Student: An aspartate on one of the target's helices stands out, paired with an arginine from the antibody. The target is a DUF1330 domain-containing protein from Alphaproteobacteria, and the binder is an Fv.

Target sequence: MAAYIIAQIDVTDLEGYKKYASQTVAIAESFGGKCLVKAGASEQIEGAGPDRHVVIEMPDVATAKAFYNSDVYRAILPIALKNSNRDLVIVEGV

Starting design: VH: QVQLVQSGAEVKKPGSSVKVSCKASGGNFDDYTVHWVRQAPGQGLEWIGRIYPLIGLTNYNQKFKGRATITADKSTSTAYMELSSLRSEDTAVYYCARRGFIDDKLEEYWGQGTLVTVSS VL: QIQLTQSPSSLSASVGDRVTITCSASSSVILLYWYQQKPGKAPKAWIYYADKLASGVPSRFSGSGSGTDYTLTISSLQPEDFATYYCQQIDPYTATFGGGTKVEIK

The two are predicted to dock like this:
Amino acid sequence: MAAYIIAQIDVTDLEGYKKYASQTVAIAESFGGKCLVKAGASEQIEGAGPDRHVVIEMPDVATAKAFYNSDVYRAILPIALKNSNRDLVIVEGV
Amino acid sequence: QVQLVQSGAEVKKPGSSVKVSCKASGGNFDDYTVHWVRQAPGQGLEWIGRIYPLIGLTNYNQKFKGRATITADKSTSTAYMELSSLRSEDTAVYYCARRGFIDDKLEEYWGQGTLVTVSS
Amino acid sequence: QIQLTQSPSSLSASVGDRVTITCSASSSVILLYWYQQKPGKAPKAWIYYADKLASGVPSRFSGSGSGTDYTLTISSLQPEDFATYYCQQIDPYTATFGGGTKVEIK
């Protein structure tokens, strides 16, 4: 049904990373996506992990994949990879 | 090796419609974008629109909104572009192009082109 | 919609010359491609993301720029570089080509 792009991000260069992050919502919206969480305040309850989180709701898994593989997203993806260490997953909702 | 094969040349009258096909063979059809581009004789390239075949999402050059319709059939790995209400200035070679990425490297392939001639 | 203006529209240069082609956008762009097209052939992607060479493109080609102003440079023009070069921008909803630059060898 709905799908979620979930990222946990250790930003290593904030000014560099902002060049990527400033563009992601518009691209996601062009695929019918909705940004639910973007670097919101967080509290670590268990374990350890990075302090920046992004959650994007997509219409389905296929659309999440199309977004990730699109030329508009792939153009800015290297900026994210250069300026952070991150884990990004596509998760199917209920 | 990906190959894009387009339908053959067409001669059309003003006011009619044309539907050009673009069949992909080899490679993956699913995770790439298909663009439609035309080139009038002696002129530059003009973008018509694109489709993401996996999800059917389309975007159009505003110049062609209302006249252009882009579709894809995943089961046959074929994209289509239909242009209605044809005028003589629509005479052009129409190209399809597939754009995608493998390991952050561009993978782009073009069809051979389809000449559409609009004349009375 | 973003307009791209290429300069010059045509040029003629000698083998070995340094050639520079410009592409100016009406507003800031994120994605810029360069295409090479030879007469009677479909275009080929040449440079993507402003500065990355497509597969098989000789290292004498380079791209640069950001925002509204972009360049394609051939450091030492070769006879096989005779072609028309187009820039293209892509955004989340549209794409636009420049008018093209025809490169002729003297």

How do they meet?

Tutor: Every structure and outcome here is a model's prediction, and none is an experimental measurement. Numbering runs sequentially along each chain. Binder residues carry VH or VL, and the others belong to the target.

Your aspartate is D71, which forms a salt bridge with VH R99. Its helix also presents V72, R74 and A75 to CDR-H3 and the VL loops. CDR-H2 covers a largely nonpolar patch made of F31, A62, T63 and A66, while VL reaches Q23, I27 and S30.

Student: Is the mutant with VH Y52->L and VH I55->V worth pursuing for binding?

Tutor: No, it is predicted to bind worse, so the start remains our working design. Both new side chains still touch F31, but the shorter valine loses A62, T63 and A66. The pose shifts, giving VH T33 a hydrogen bond to D71 and separating VL Y49 from R74. Poorer coverage of the patch may be the cost, though the two changes can't be judged separately.

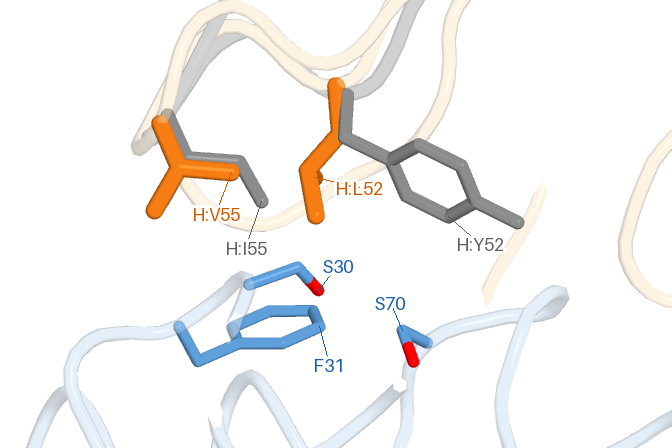
VH Y52->L and VH I55->V near target S30, F31 and S70, with the old binder laid onto the new pose, old side chains in gray, new ones in orange and target residues in blue. Throughout, dashed lines are the polar contacts of just the one model drawn; the text follows the consensus of the predictions, so the two can differ.

Student: With VH R99->E, does the binder become less sticky toward the target?

Tutor: Yes, far less sticky in the prediction. The arginine lies against D71 and offsets its negative charge. Glutamate removes that salt bridge and puts a second negative charge close by, so attraction probably turns into repulsion.

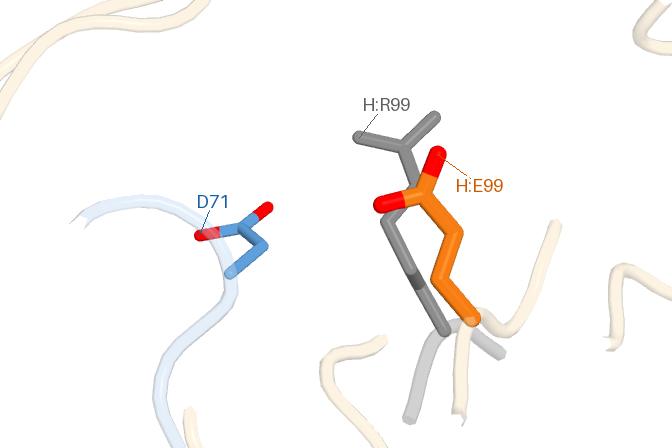
VH R99->E beside target D71.

Student: Does the mutant with VH L57->V and VL D91->I bind more tightly than the working design?

Tutor: No, it is expected to bind far less tightly. Beforehand, VH L57 rests on F31 and VL D91 only grazes V72. The mutant has no reliable predicted placement, so there are no new contacts to interpret, and either change could be responsible.

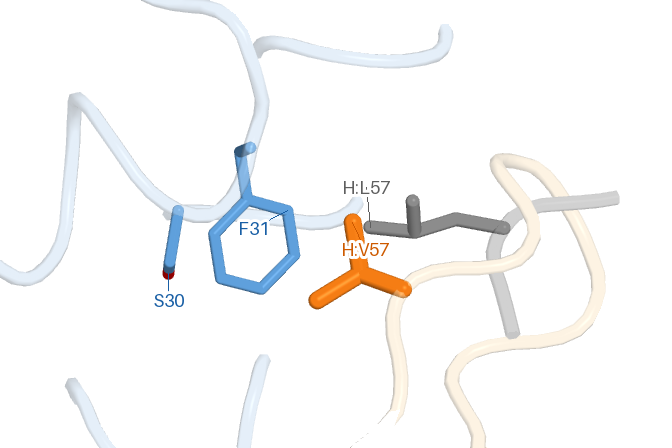
VH L57->V near target S30 and F31.

Student: Will the target be bound less tightly after VH I55->L?

Tutor: Yes, much less tightly, as modelled. Isoleucine spans F31, A62, T63 and A66, whereas with leucine the binding pose becomes uncertain. The two are equal in size but branch at different carbons, which suggests that this patch is sensitive to shape.

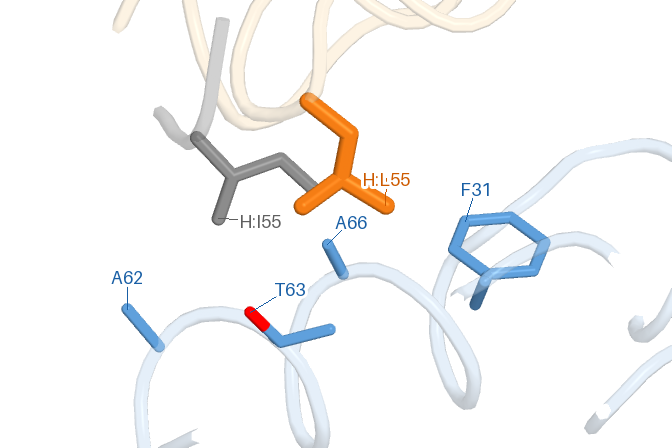
VH I55->L with target F31, A62, T63 and A66.

Student: Does VH F101->H make binding tighter or looser?

Tutor: Tighter, by prediction, and the change enters the working design. Phenylalanine in this CDR-H3 position lies against D71 and R74, and histidine keeps the contact with R74. No new contact explains the gain, but a smaller, polar ring may suit these charged surroundings better.

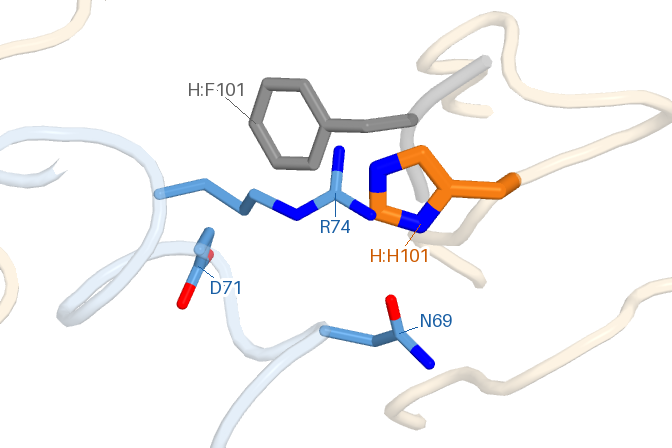
VH F101->H near target N69, D71 and R74.

Student: Is VL P92->L a gain-of-affinity change?

Tutor: No, computed affinity is about the same, so proline stays. From CDR-L3 it touches I27, while leucine also reaches A26, S30 and V72. Meanwhile, VH R99 loses its packing against D71. The wider contact brings no clear net benefit.

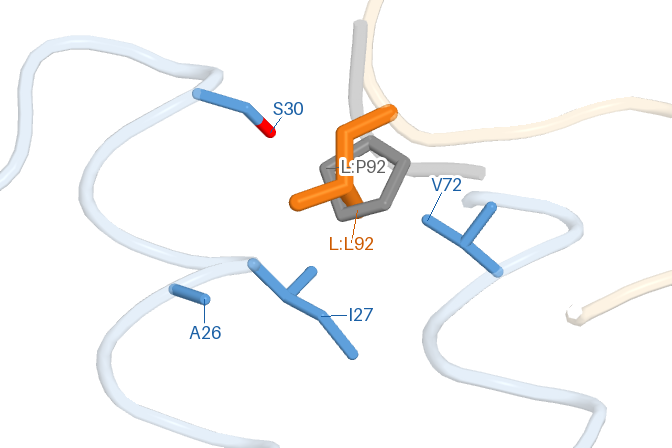
VL P92->L with target A26, I27, S30 and V72.

Student: Is VH Y52->W worth pursuing?

Tutor: Not for binding, which is predicted to be roughly unchanged, so we keep tyrosine. Tryptophan retains the contact with F31 and extends to A66 and S70, but again VH R99 stops packing against D71. There seems to be room for a larger ring, with little reward for filling it.

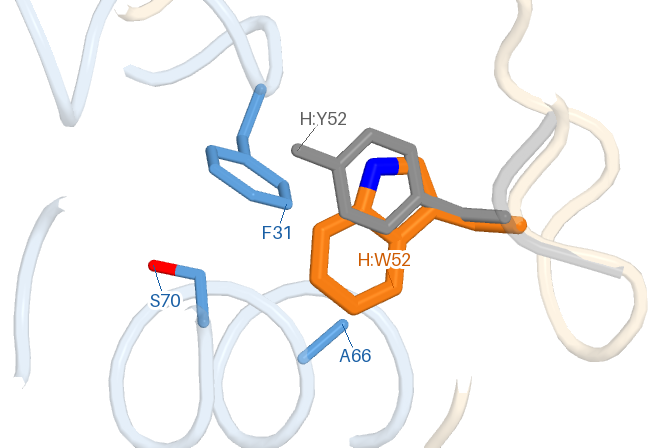
VH Y52->W with target F31, A66 and S70.

Student: Does VL L31->A leave the binder less sticky?

Tutor: No, it is modelled as stickier, and alanine joins VH H101 in the working design. The leucine in CDR-L1 sits against A75, which alanine hardly reaches, while VL I90 gains contact with D71. Removing bulk may let the neighboring loop settle better against the helix.

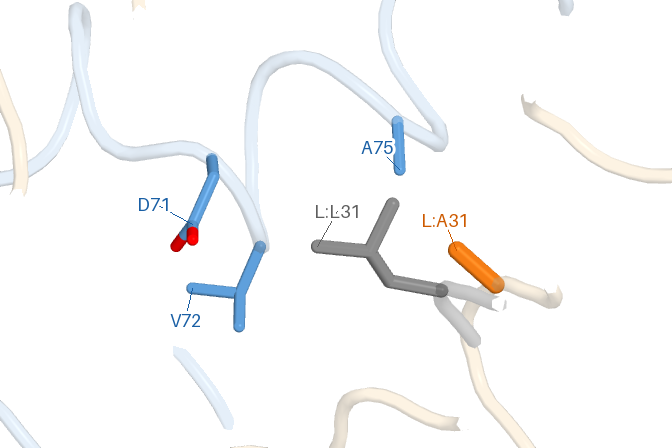
VL L31->A near target D71, V72 and A75.

Student: Does the mutant with VH I55->S and VH D103->Y bind more tightly than that design?

Tutor: No, less tightly in the prediction, and neither change is kept. Serine touches only T63, giving up F31, A62 and A66. At VH 103, the hydrogen bond to R74 involves the backbone and survives the swap. Lost nonpolar packing is the likelier cause, although this pair doesn't isolate it.

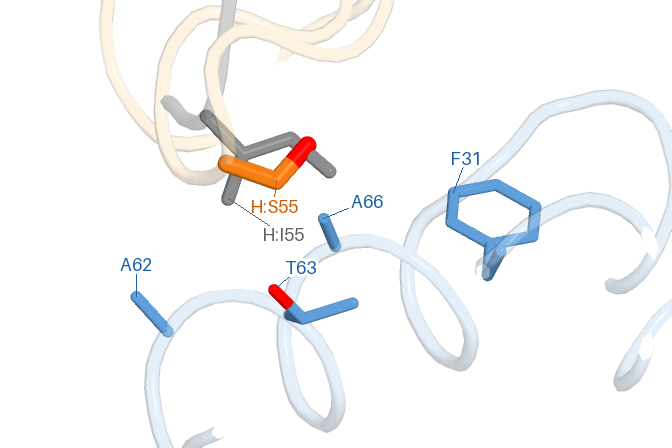
VH I55->S with target F31, A62, T63 and A66.

Student: Will the target be held less tightly after VH H35->W together with VL I90->H?

Tutor: Yes, predicted binding is far weaker. VH H35 in CDR-H1 forms a hydrogen bond to D71, which tryptophan merely brushes. The new VL H90 keeps isoleucine's contacts with D71 and V72 and adds its own hydrogen bond to D71. Crowding or a poorer polar arrangement around the aspartate could explain the drop, but neither change can be singled out.

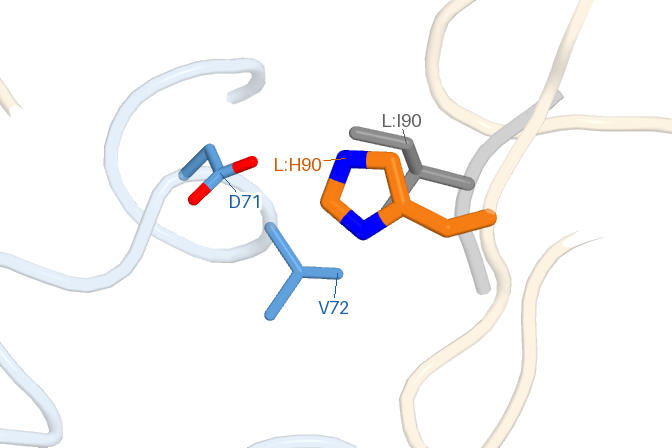
VL I90->H beside target D71 and V72.

Student: With VL A31->S and VL Y33->F, is binding tighter or looser than in the working design?

Tutor: It is computed to be tighter, and both changes are carried forward. Before and after, VL 31 just skims A75 and VL 33 just skims D71. The gains appear elsewhere: VH D31 meets N69, VL I30 meets Q23, and VL Y49 forms a hydrogen bond to the backbone of D71. Adding one hydroxyl and removing another may adjust how the loops sit, and the credit belongs to the pair.

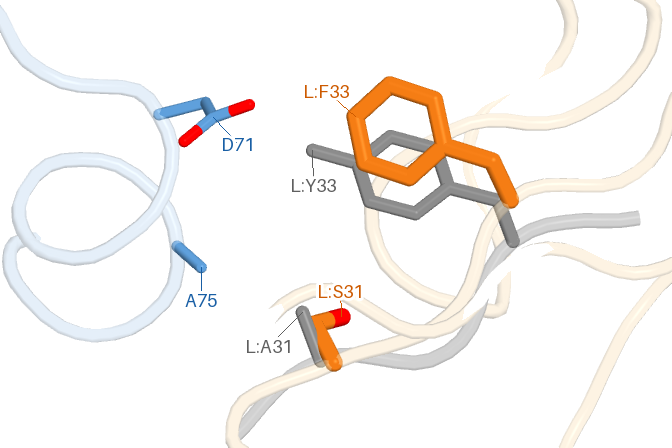
VL A31->S and VL Y33->F near target D71 and A75.

Student: Does VL I90->L bring a gain in affinity?

Tutor: No, expected affinity is about level, and isoleucine stays. Leucine covers D71 and V72 as isoleucine does, though VL Y49 loses its hydrogen bond to the D71 backbone. This position appears to tolerate the very swap that fares so badly at VH 55.

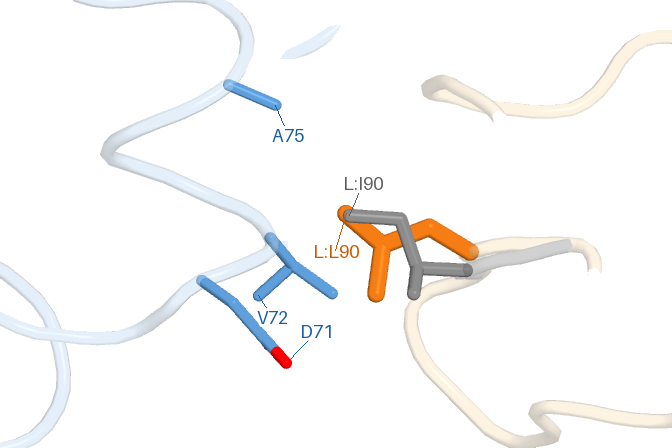
VL I90->L with target D71, V72 and A75.

Student: Is the VL P92->I mutant worth pursuing for binding?

Tutor: No, it is predicted to bind worse. Both residues touch A26 and I27, but VH D31 loses its hydrogen bond and packing with N69, and VL I30 leaves Q23. Isoleucine may nudge the binder enough to disturb contacts elsewhere.

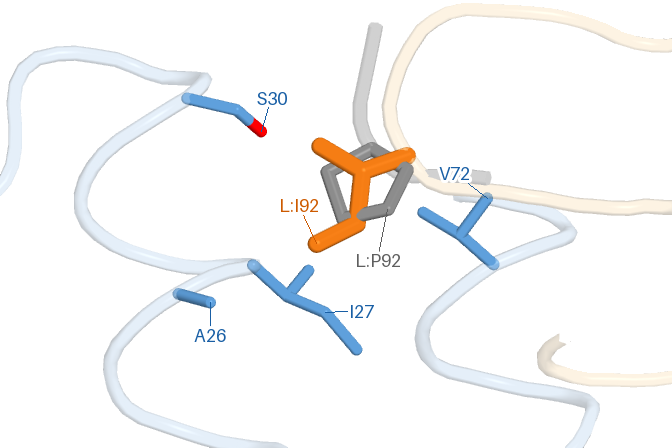
VL P92->I with target A26, I27, S30 and V72.

Student: With VH D31->I, does the binder become less sticky?

Tutor: Yes, less sticky, as modelled. This CDR-H1 aspartate lies against N69 and forms a hydrogen bond with it. Isoleucine's side chain cannot make that bond and finds no lasting contact with the target, which probably explains the loss.

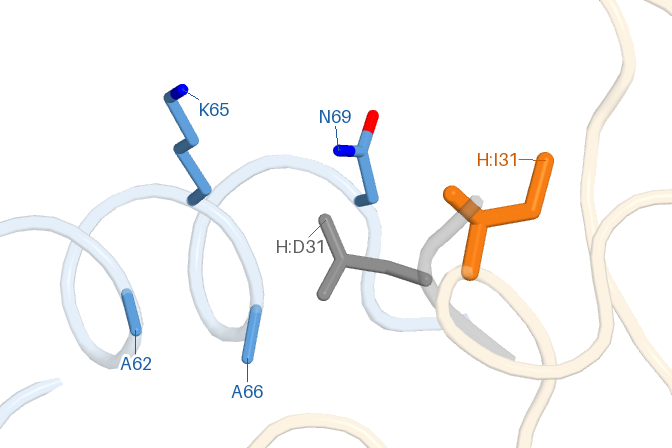
VH D31->I near target A62, K65, A66 and N69.

Student: Does the VH L57->E mutant bind more tightly than the working design?

Tutor: No, far less tightly by prediction. Leucine leans on the ring of F31, whereas glutamate makes no stable contact. VL P92 also comes away from A26 and I27, and VL Y49 loses its bond to the D71 backbone. A charged group seems a poor substitute for nonpolar packing here, with effects that spread across the interface.

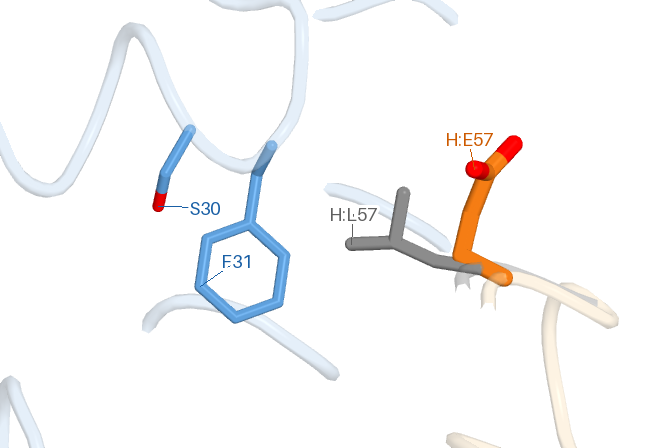
VH L57->E near target S30 and F31.

Student: Will the target be bound less tightly after VL P92->M?

Tutor: Yes, computed binding is weaker, so proline remains. Methionine keeps A26 and I27 and adds S30, but VL I30 loses Q23. As with leucine, extra reach doesn't help. The contacts don't fully explain why leucine is tolerated, and that comparison uses an earlier working design.

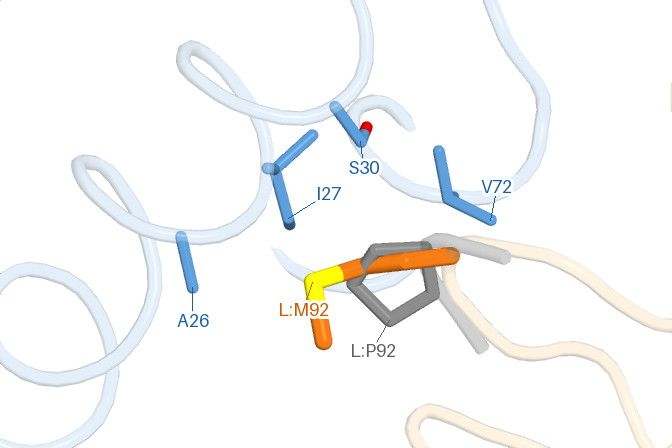
VL P92->M with target A26, I27, S30 and V72.

Student: Which design comes out best overall?

Tutor: The one carrying VH F101->H, VL L31->S (by way of alanine) and VL Y33->F. It is predicted to bind far better than the start, and its interface is modelled with confidence.

Final design: VH: QVQLVQSGAEVKKPGSSVKVSCKASGGNFDDYTVHWVRQAPGQGLEWIGRIYPLIGLTNYNQKFKGRATITADKSTSTAYMELSSLRSEDTAVYYCARRGHIDDKLEEYWGQGTLVTVSS VL: QIQLTQSPSSLSASVGDRVTITCSASSSVISLFWYQQKPGKAPKAWIYYADKLASGVPSRFSGSGSGTDYTLTISSLQPEDFATYYCQQIDPYTATFGGGTKVEIK

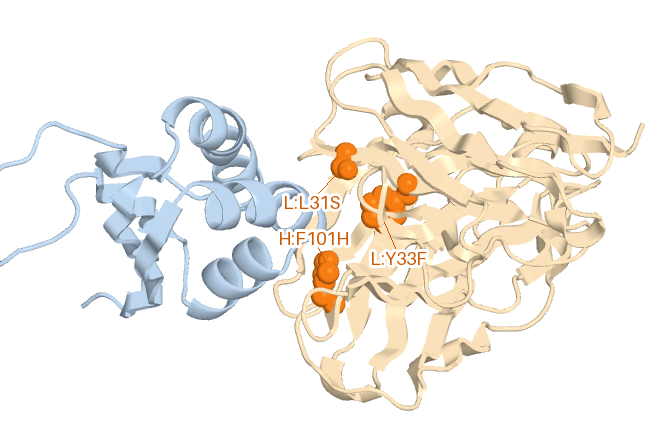
The whole final complex, with the target in pale blue, the binder in pale orange and the side chains that differ from the start as orange spheres.

Student: So what does this target want from a binder?

Tutor: Around D71 and R74, the predictions favor the positive charge of VH R99 and the polar ring of VH H101, with VL Y49 bonding to the D71 backbone. At N69, they favor a hydrogen-bonding partner such as VH D31.

Over the F31 patch, they favor isoleucine at VH 55 and leucine at VH 57, with either tyrosine or tryptophan at VH 52. Isoleucine or leucine serves at VL 90, against D71 and V72. VL 31 does better small, best as serine paired with VL F33, and nothing tried beats proline at VL 92.

The predictions argue against a negative charge at VH 99 or VH 57, against shortening or reshaping the aliphatic side chains over F31, and against combining VH W35 with VL H90. They favor keeping the salt bridge and the nonpolar patch intact while trimming bulk beside the D71 helix.